Engineer: The target is bacterial small ribosomal subunit protein bS18: MAFKKKFAPRRKFCRFCADKELPIDYKRADILRDFITERGKIIARRITGTCAHHQRVLTREIKRARQMALLIYTATHSSDVKKKSIL

The starting binder is a nanobody, numbered sequentially along its chain: EVQLVESGGGLVQPGGSLRLSCTASGMISRILFMGWYRQAPGNQRELAATILSKGSTIYADSVKGRFTISRDKNTVYLQMNSLKPEDTAVYYCHLIEITPDDDGNDYWGQGTQVTVSS

The predicted pose of the binder on its target:
């Protein structure tokens, strides 16, 4: 099985590499919340395409924001209320 | 299940403009990101623009100031101004969704050809 690796399909450019004006900072919850789920879980880099370096920084800053109560848990009182289509 | 349909490509002279659109259908989960990638012959696919779920926009350096991404519900648009021959590529719509179990899926359109030729 003489196969050379081809990684062309996984060239989802890291958005933080592409746009240096996009800060990774615990005080910028408006940016950080697009990288967590509604339940507050940090979205894996395989989904977003974030590079390993920026993923580590992102994880650190999200955890800092949680500790400072700047990123709160999802305040969903009823788990069955999610009936709206985003489309 | 999710389908992306692009339109708006074509042939244009340098300095010209085109507006791409992409409509997602069949989707019932949360859209995380929508955007456009492009691939010129012999090159790897590269990011052109992304719009995040809260409306923030991200552009590759090569298109900043010339391209504008916007979104209306399940449709994303790319306004391309001041087009250059280097912008010649197939442009692919891309969508990342987050499923209710906090996993993710991504989807690609078929692509639309943009040709900038003098």
């Amino acid at each position: 099985m003489a196969f050379k690796k081809k990684f062309a399909p996984r060239r989802k450019f890291c958005r933080f590499c592409a746009d240096k004006e996009l800060p990774i900072d615990y005080k910028r919850a408006d940016i950080l919340r697009d990288f967590i789920t509604e339940r507050g879980k940090i979205i894996a880099r395989r989904i977003t395409g974030t590079c390993a370096h920026h993923q580590r920084v992102l994880t650190r800053e999200i955890k800092r924001a949680r500790q400072m109560a700047l990123l709160i848990y999802t305040a969903t009182h009823s788990s069955d209320v999610k009936k709206k289509s985003i489309l | 299940e999710v389908q992306l349909v692009e339109s708006g490509g074509g042939l244009v002279q340098p300095g010209g403009s085109l507006r791409l659109s992409c409509t997602a259908s069949g989707m019932i989960s949360r859209i995380l990101f929508m955007g456009w990638y492009r691939q010129a012959p012999g090159n790897q696919r590269e990011l052109a623009a992304t719009i995040l779920s809260k409306g923030s926009t991200i552009y590759a350096d090569s298109v900043k100031g010339r391209f504008t991404i916007s979104r209306d519900k399940n449709t994303v648009y790319l306004q391309m101004n001041s087009l250059k021959p280097e912008d010649t590529a197939v442009y692919y719509c891309h969508l990342i969704e987050i499923t209710p179990d906090d996993d993710g899926n991504d989807y690609w359109g078929q692509g639309t050809q943009v040709t900038v030729s003098s």

What is the site like?

Analyst: It spans target helices and loops, mixing charged residues such as Arg15, Asp19 and Asp34 with hydrophobic Phe35, Ile43 and Ile47. All structures and binding effects here are computed, and none has been tested experimentally.

Engineer: The starting design is our incumbent. What does the binder substitution Phe33Val do?

Analyst: Predicted binding is weaker. In CDR1, Phe33 rests against target Arg15, Phe35 and Thr48. Valine may be too short to span them, and no reliable pose emerges.

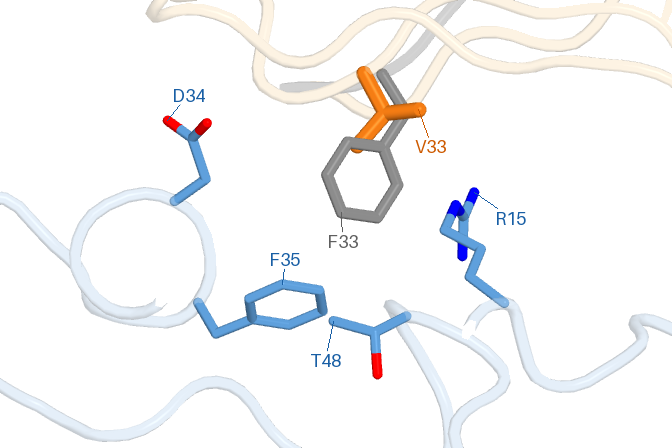
Phe33Val near target Arg15, Asp34, Phe35 and Thr48, with the old side chain gray, the new orange and target residues blue. These views use one predicted model apiece and draw its polar contacts as dashes; the text goes by what most predictions agree on, which may be fewer bonds.

Engineer: And Phe33Asn?

Analyst: It is also a poorer predicted binder, with uncertain placement. A small polar amide probably cannot replace the ring's broad surface.

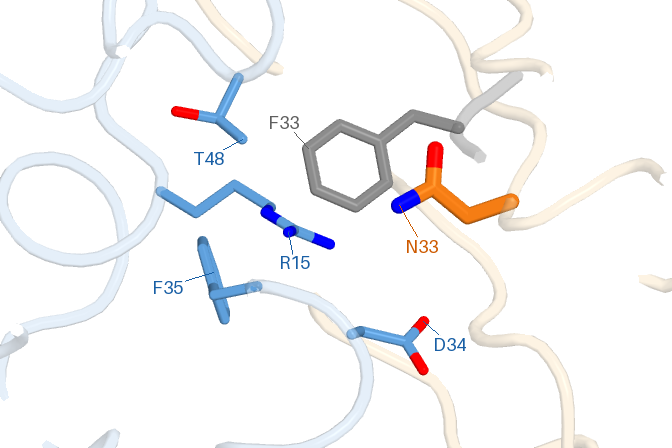
Phe33Asn near target Arg15, Asp34, Phe35 and Thr48.

Engineer: What about Phe33Leu?

Analyst: This is predicted to destabilize the complex, again leaving the pose unresolved. Hydrophobicity alone seems insufficient, perhaps because a flat aromatic ring suits the neighboring arginine and phenylalanine.

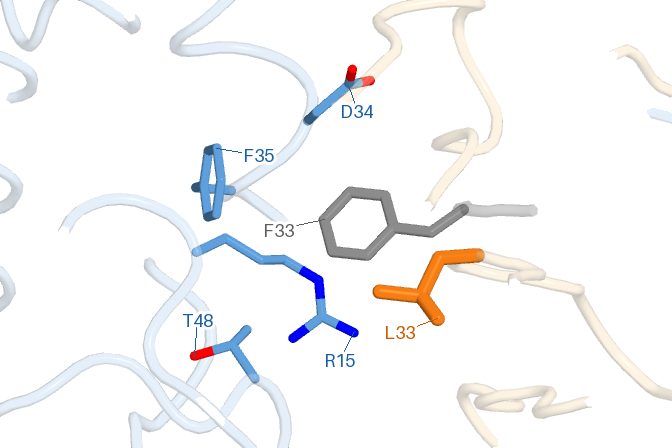
Phe33Leu near target Arg15, Asp34, Phe35 and Thr48.

Engineer: What happens with Asp103Glu in CDR3?

Analyst: Predicted binding is about the same. Either acid forms a salt bridge with target Arg46, so the extra length appears tolerated. The incumbent stays.

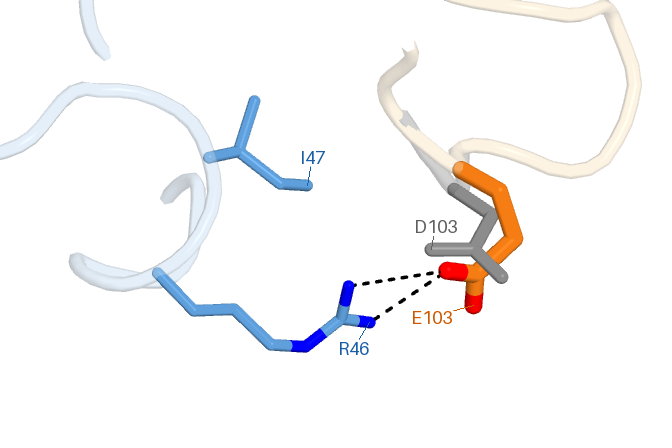
Asp103Glu near target Arg46 and Ile47.

Engineer: How does Met27Tyr/His94Asp fare?

Analyst: It leaves predicted binding essentially unchanged and is not kept. Neither residue at CDR1 position 27 holds a steady target contact. In CDR3, Asp94 grazes target Arg15 where histidine had no lasting partner, while binder Ile96 loses target Ile47.

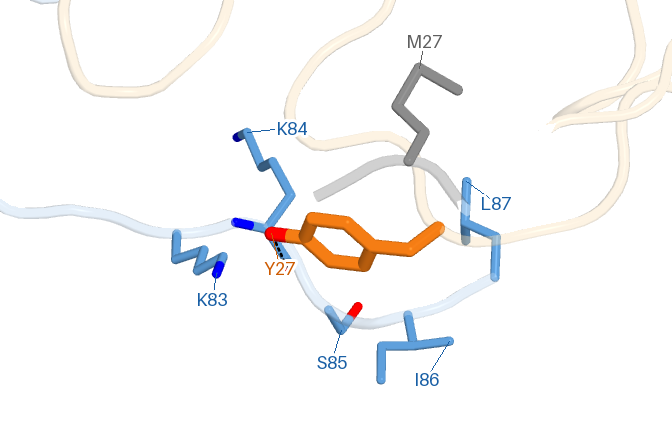
Met27Tyr near target residues Lys83 through Leu87.

Engineer: And Phe33Leu/Asp102Ser?

Analyst: The pair is a poorer predicted binder. Asp102 in CDR3 hydrogen-bonds to target Thr37 in the incumbent, but the variant cannot be placed reliably. Leu33 is unfavorable alone, so serine's effect is unclear.

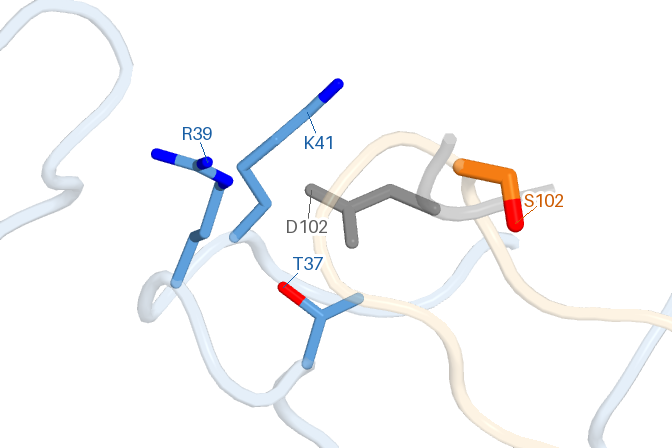
Asp102Ser near target Thr37, Arg39 and Lys41.

Engineer: What does Arg30Thr/Gly104Thr give?

Analyst: Much weaker predicted binding. Arg30 in CDR1 lies against target Glu38, and Gly104 in CDR3 brushes target Ile47. Losing a positive charge beside an acid or stiffening the loop could matter, but the pose is uncertain and the effects are inseparable.

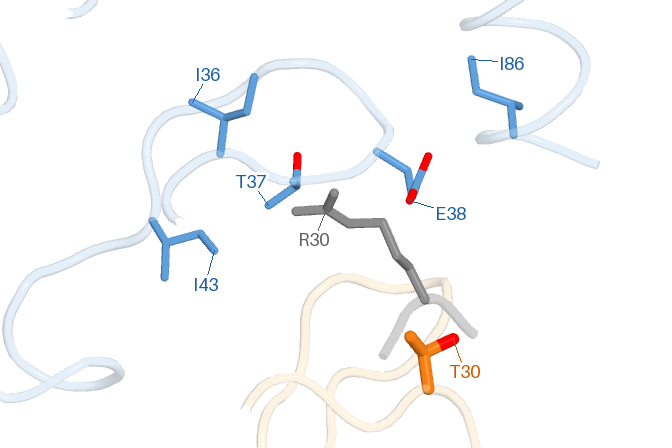
Arg30Thr near target Ile36, Thr37, Glu38, Ile43 and Ile86.

Engineer: And Gly104Met by itself?

Analyst: It is predicted to destabilize the complex. The slight contact with target Ile47 gives way to an unresolved pose. The loop may need glycine's flexibility or small size.

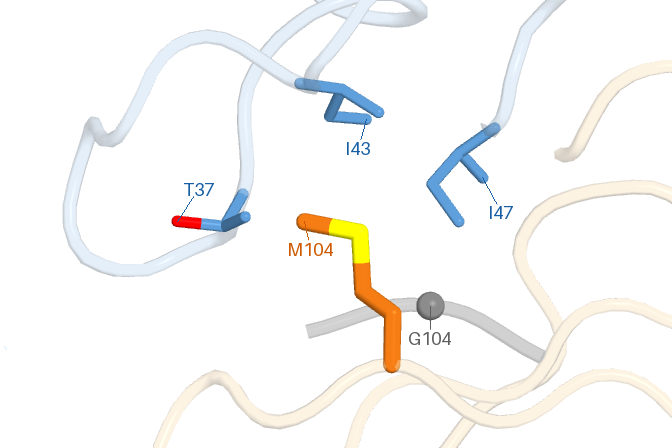
Gly104Met near target Thr37, Ile43 and Ile47.

Engineer: What about Thr50Glu/Lys54Arg in CDR2?

Analyst: Predicted binding hardly changes, so the incumbent remains. Glu50 still lies against target Arg15, trading a hydrogen bond for a salt bridge. Arg54 keeps lysine's contacts with target Arg33 and Asp34, adding hydrogen bonds and a salt bridge to Asp34. Binder Asp102 swaps its bond to target Thr37 for a salt bridge with Lys41. These additions bring no apparent net benefit.

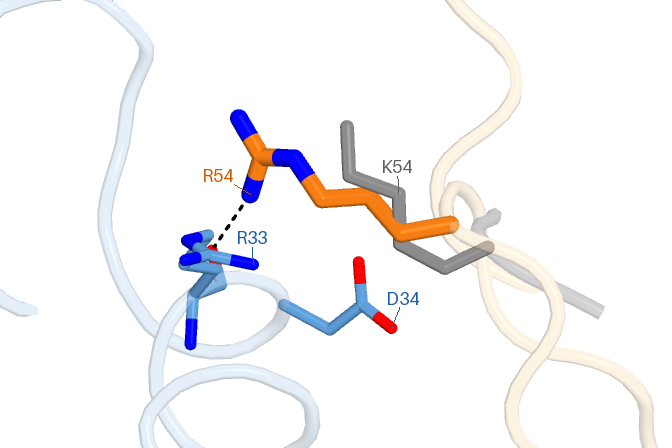
Lys54Arg near target Arg33 and Asp34.

Engineer: How about Ser53Lys/Asp102Arg?

Analyst: Predicted binding is weaker, with no dependable pose. The original residues hydrogen-bond to target Asp34 and Thr37, respectively. Lysine may be too long for CDR2 here, and arginine may repel nearby target Arg39 and Lys41, but neither is isolated.

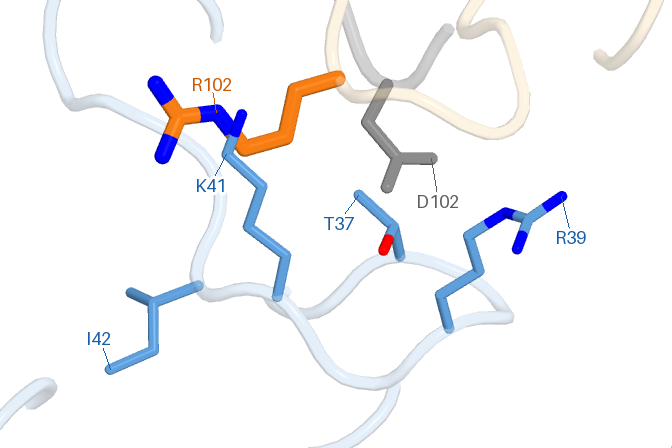
Asp102Arg, laid onto the earlier design's pose, near target Thr37, Arg39, Lys41 and Ile42.

Engineer: What does Tyr59Leu do?

Analyst: It is a better predicted binder and becomes the incumbent. Tyr59 in CDR2 only skims target Ala18 and Asp19, whereas Leu59 hydrogen-bonds to Asp19 through its own backbone. The side chain's role is probably indirect, letting the main chain settle closer.

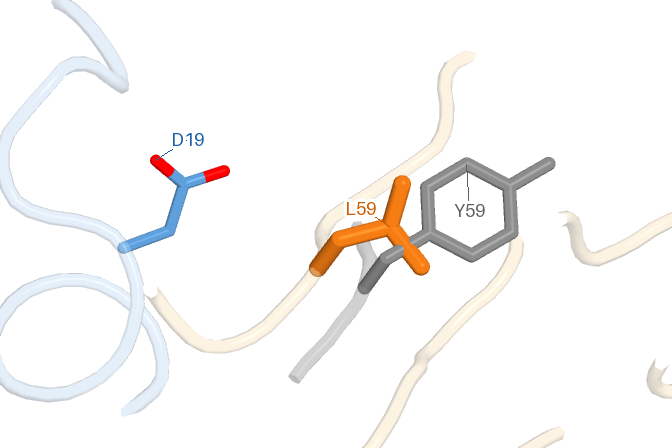
Tyr59Leu near target Asp19.

Engineer: And Phe33Leu on this incumbent?

Analyst: Predicted binding is far weaker. The ring's contacts with target Arg15, Phe35 and Thr48 again give way to uncertain placement, so Leu59 does not appear to compensate.

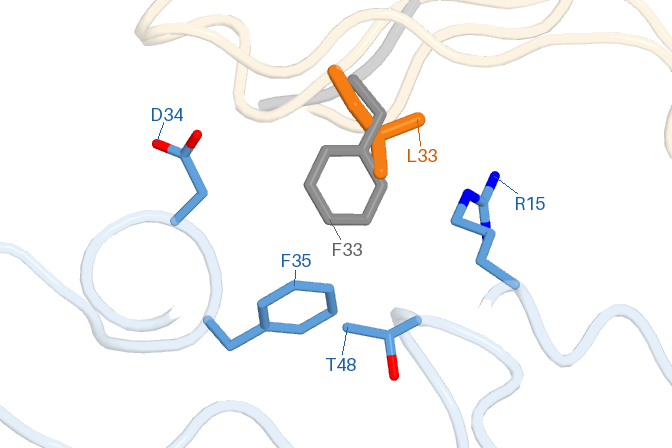
Phe33Leu near target Arg15, Asp34, Phe35 and Thr48.

Engineer: What happens with Leu32Lys in CDR1?

Analyst: It is predicted to stabilize the complex greatly and is carried forward. Leucine lies against target Ile43. Lysine instead hydrogen-bonds to the backbone of target Arg33 and Ile36 and rests against Asp34. Its long, positive side chain plausibly suits these backbone carbonyls and the nearby acid.

The pose also shifts, so the gain may be distributed. Binder Phe33 leaves target Thr48 for Asp34, framework Tyr37 moves its hydrogen bond from target Arg15 to the Phe13 backbone, and framework Glu46 meets target Lys12. Binder Asp103 loses its salt bridge to target Arg46.

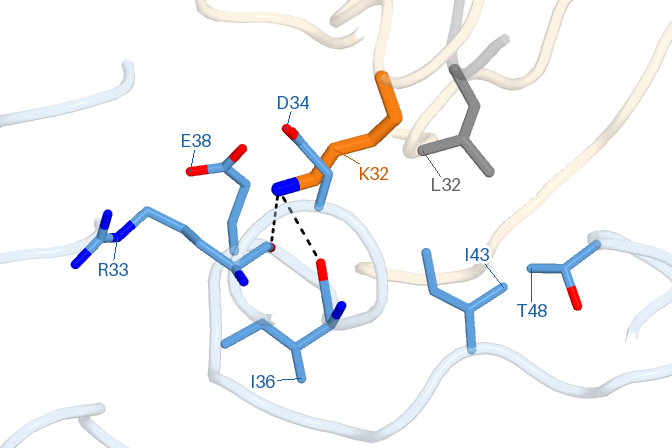
Leu32Lys near target Arg33, Asp34, Ile36, Glu38, Ile43 and Thr48.

Engineer: And Pro100Asn in CDR3?

Analyst: Predicted binding is weaker. Neither residue steadily contacts the target, but proline may hold the loop's shape. Binder Ile96 and Ile98 lose target Thr48 and Thr37, respectively, although some contacts form elsewhere.

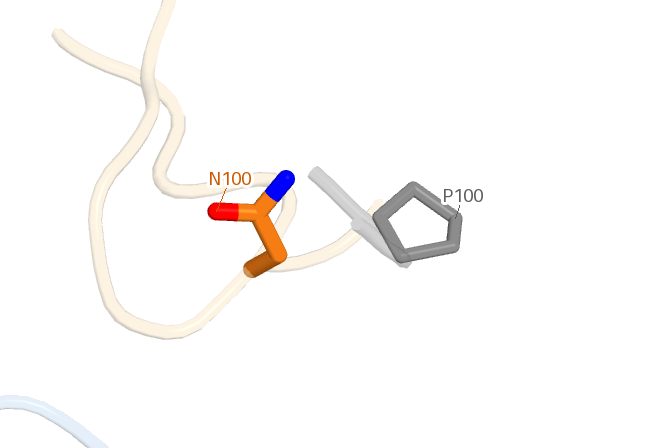
Pro100Asn, with the old binder laid onto the new pose and no target residue close enough to draw.

Engineer: What about Asp102Tyr?

Analyst: It makes a much poorer predicted binder. Asp102 now hydrogen-bonds to target Thr37 and the backbone of Glu38 and Arg39, while its own backbone bonds to Lys41. Tyrosine merely leans on Thr37 and Lys41. A compact carboxylate likely fits this loop's hydrogen-bond donors as a bulky ring cannot.

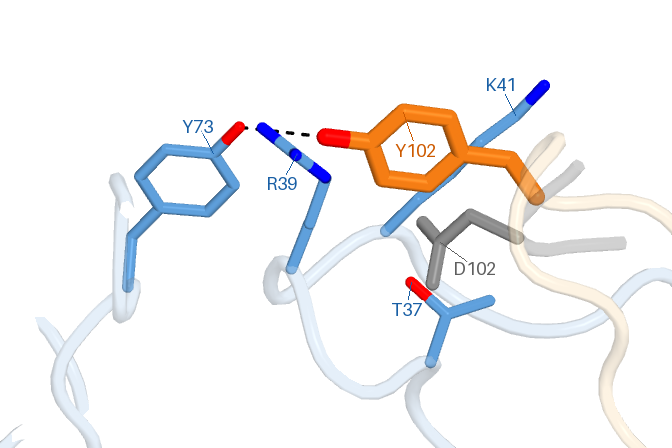
Asp102Tyr near target Thr37, Arg39, Lys41 and Tyr73, with the old binder laid onto the new pose.

Engineer: How does Ser56Thr/Leu59Phe fare in CDR2?

Analyst: Predicted binding is stronger, making this the incumbent. Thr56 reaches target Ile31, plausibly through its added methyl, where serine had no steady contact. Phe59 retains the backbone bond to target Asp19. Elsewhere, binder His94 bonds to target Arg15 and binder Asp106 meets target Ile47, while framework Asp61 loses target Lys20. Neither substitution can take sole credit.

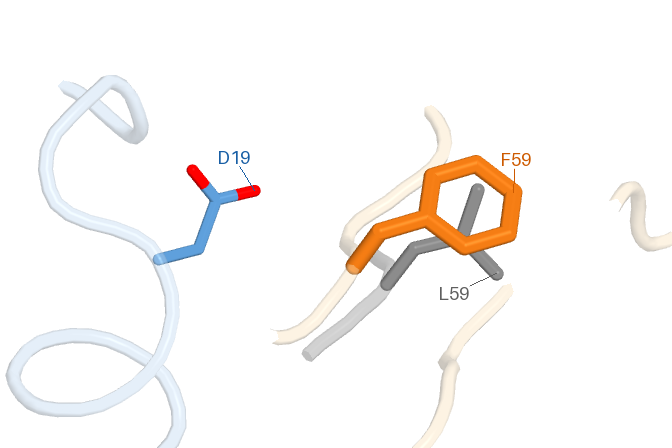
Leu59Phe near target Asp19.

Engineer: And Ile58Tyr in the same loop?

Analyst: It is predicted to destabilize the complex substantially. Isoleucine sits against target Arg15, Asp19 and Leu22. Tyrosine leaves Asp19, reaches Phe35 and hydrogen-bonds to Asp34. However, binder Ser53 loses its backbone bond to Asp34, and binder Tyr37 and Leu52 lose target Arg15 and Ile31. The larger ring may displace its neighbors.

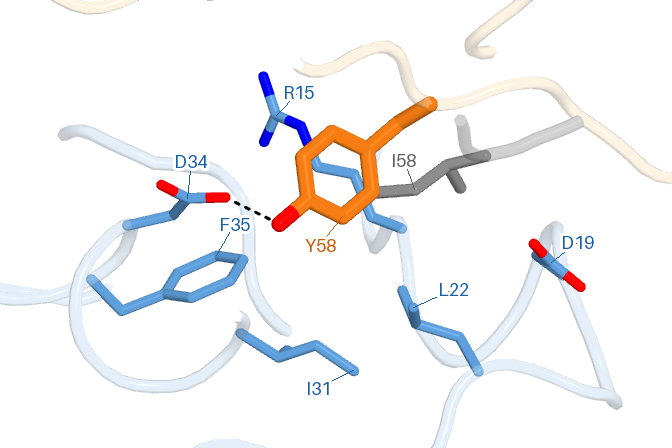
Ile58Tyr near target Arg15, Asp19, Leu22, Ile31, Asp34 and Phe35.

Engineer: What does Thr50Ser do?

Analyst: Predicted binding is much weaker. Serine keeps the hydrogen bond to target Arg15 but loses the close fit against it, as does binder Tyr37. Binder Leu52 and Thr56 also lose target Ile31. Threonine and the earlier glutamate both nestle against Arg15, suggesting that some bulk matters here.

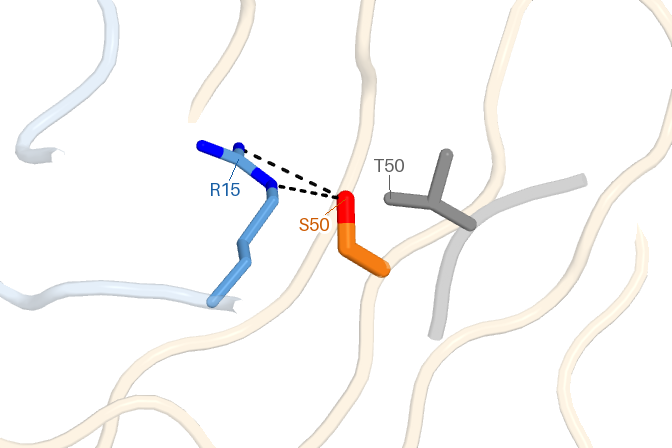
Thr50Ser near target Arg15.

Engineer: And Asp102Tyr on the present incumbent?

Analyst: This step gives a poorer predicted binder. Aspartate's hydrogen bonds along target Thr37, Glu38, Arg39 and Lys41 disappear, and tyrosine only grazes Thr37, again suggesting that this loop favors a small acid.

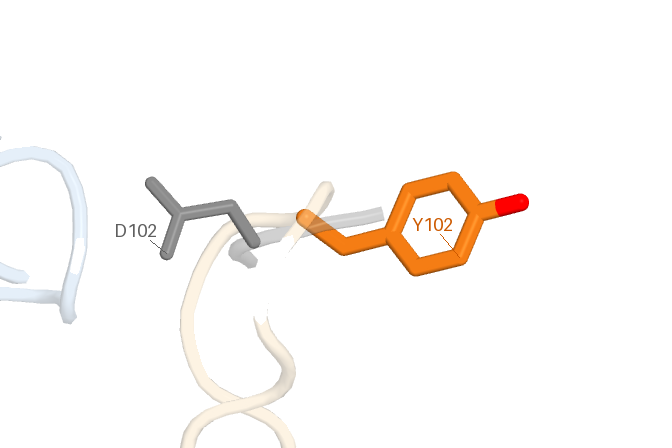
Asp102Tyr, with the old binder laid onto the new pose and no target residue close enough to draw.

Engineer: Which design is best overall?

Analyst: The incumbent, carrying Leu32Lys/Ser56Thr/Tyr59Phe relative to the start. It is a far better predicted binder, with a confidently modeled interface: EVQLVESGGGLVQPGGSLRLSCTASGMISRIKFMGWYRQAPGNQRELAATILSKGTTIFADSVKGRFTISRDKNTVYLQMNSLKPEDTAVYYCHLIEITPDDDGNDYWGQGTQVTVSS

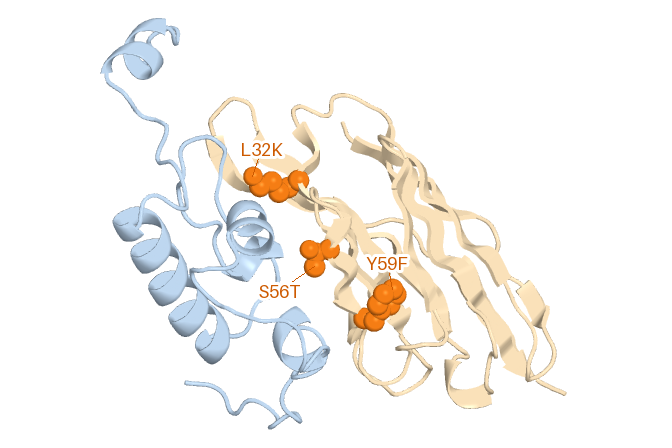
The final complex, with the target pale blue, the binder pale orange and side chains that differ from the start as orange spheres.

Engineer: What does this target want from a binder?

Analyst: In CDR1, the predictions favor Lys32 reaching the target backbone at Arg33 and Ile36, and aromatic Phe33 against target Arg15, Asp34 and Phe35. In CDR2, they favor Thr50 and Ile58 fitting around target Arg15. Leucine or phenylalanine at 59 allows a backbone bond to target Asp19, with phenylalanine supported only alongside Thr56. In CDR3, they favor Asp102 bonding to the target's Thr37 loop, with Pro100 and Gly104 probably maintaining the binder loop's shape.

They argue against smaller, nonaromatic residues at 33, serine at 50, tyrosine at 58 or 102, and replacing that proline or glycine. Added hydrogen bonds or salt bridges do not ensure stronger predicted binding, especially when neighboring contacts are lost.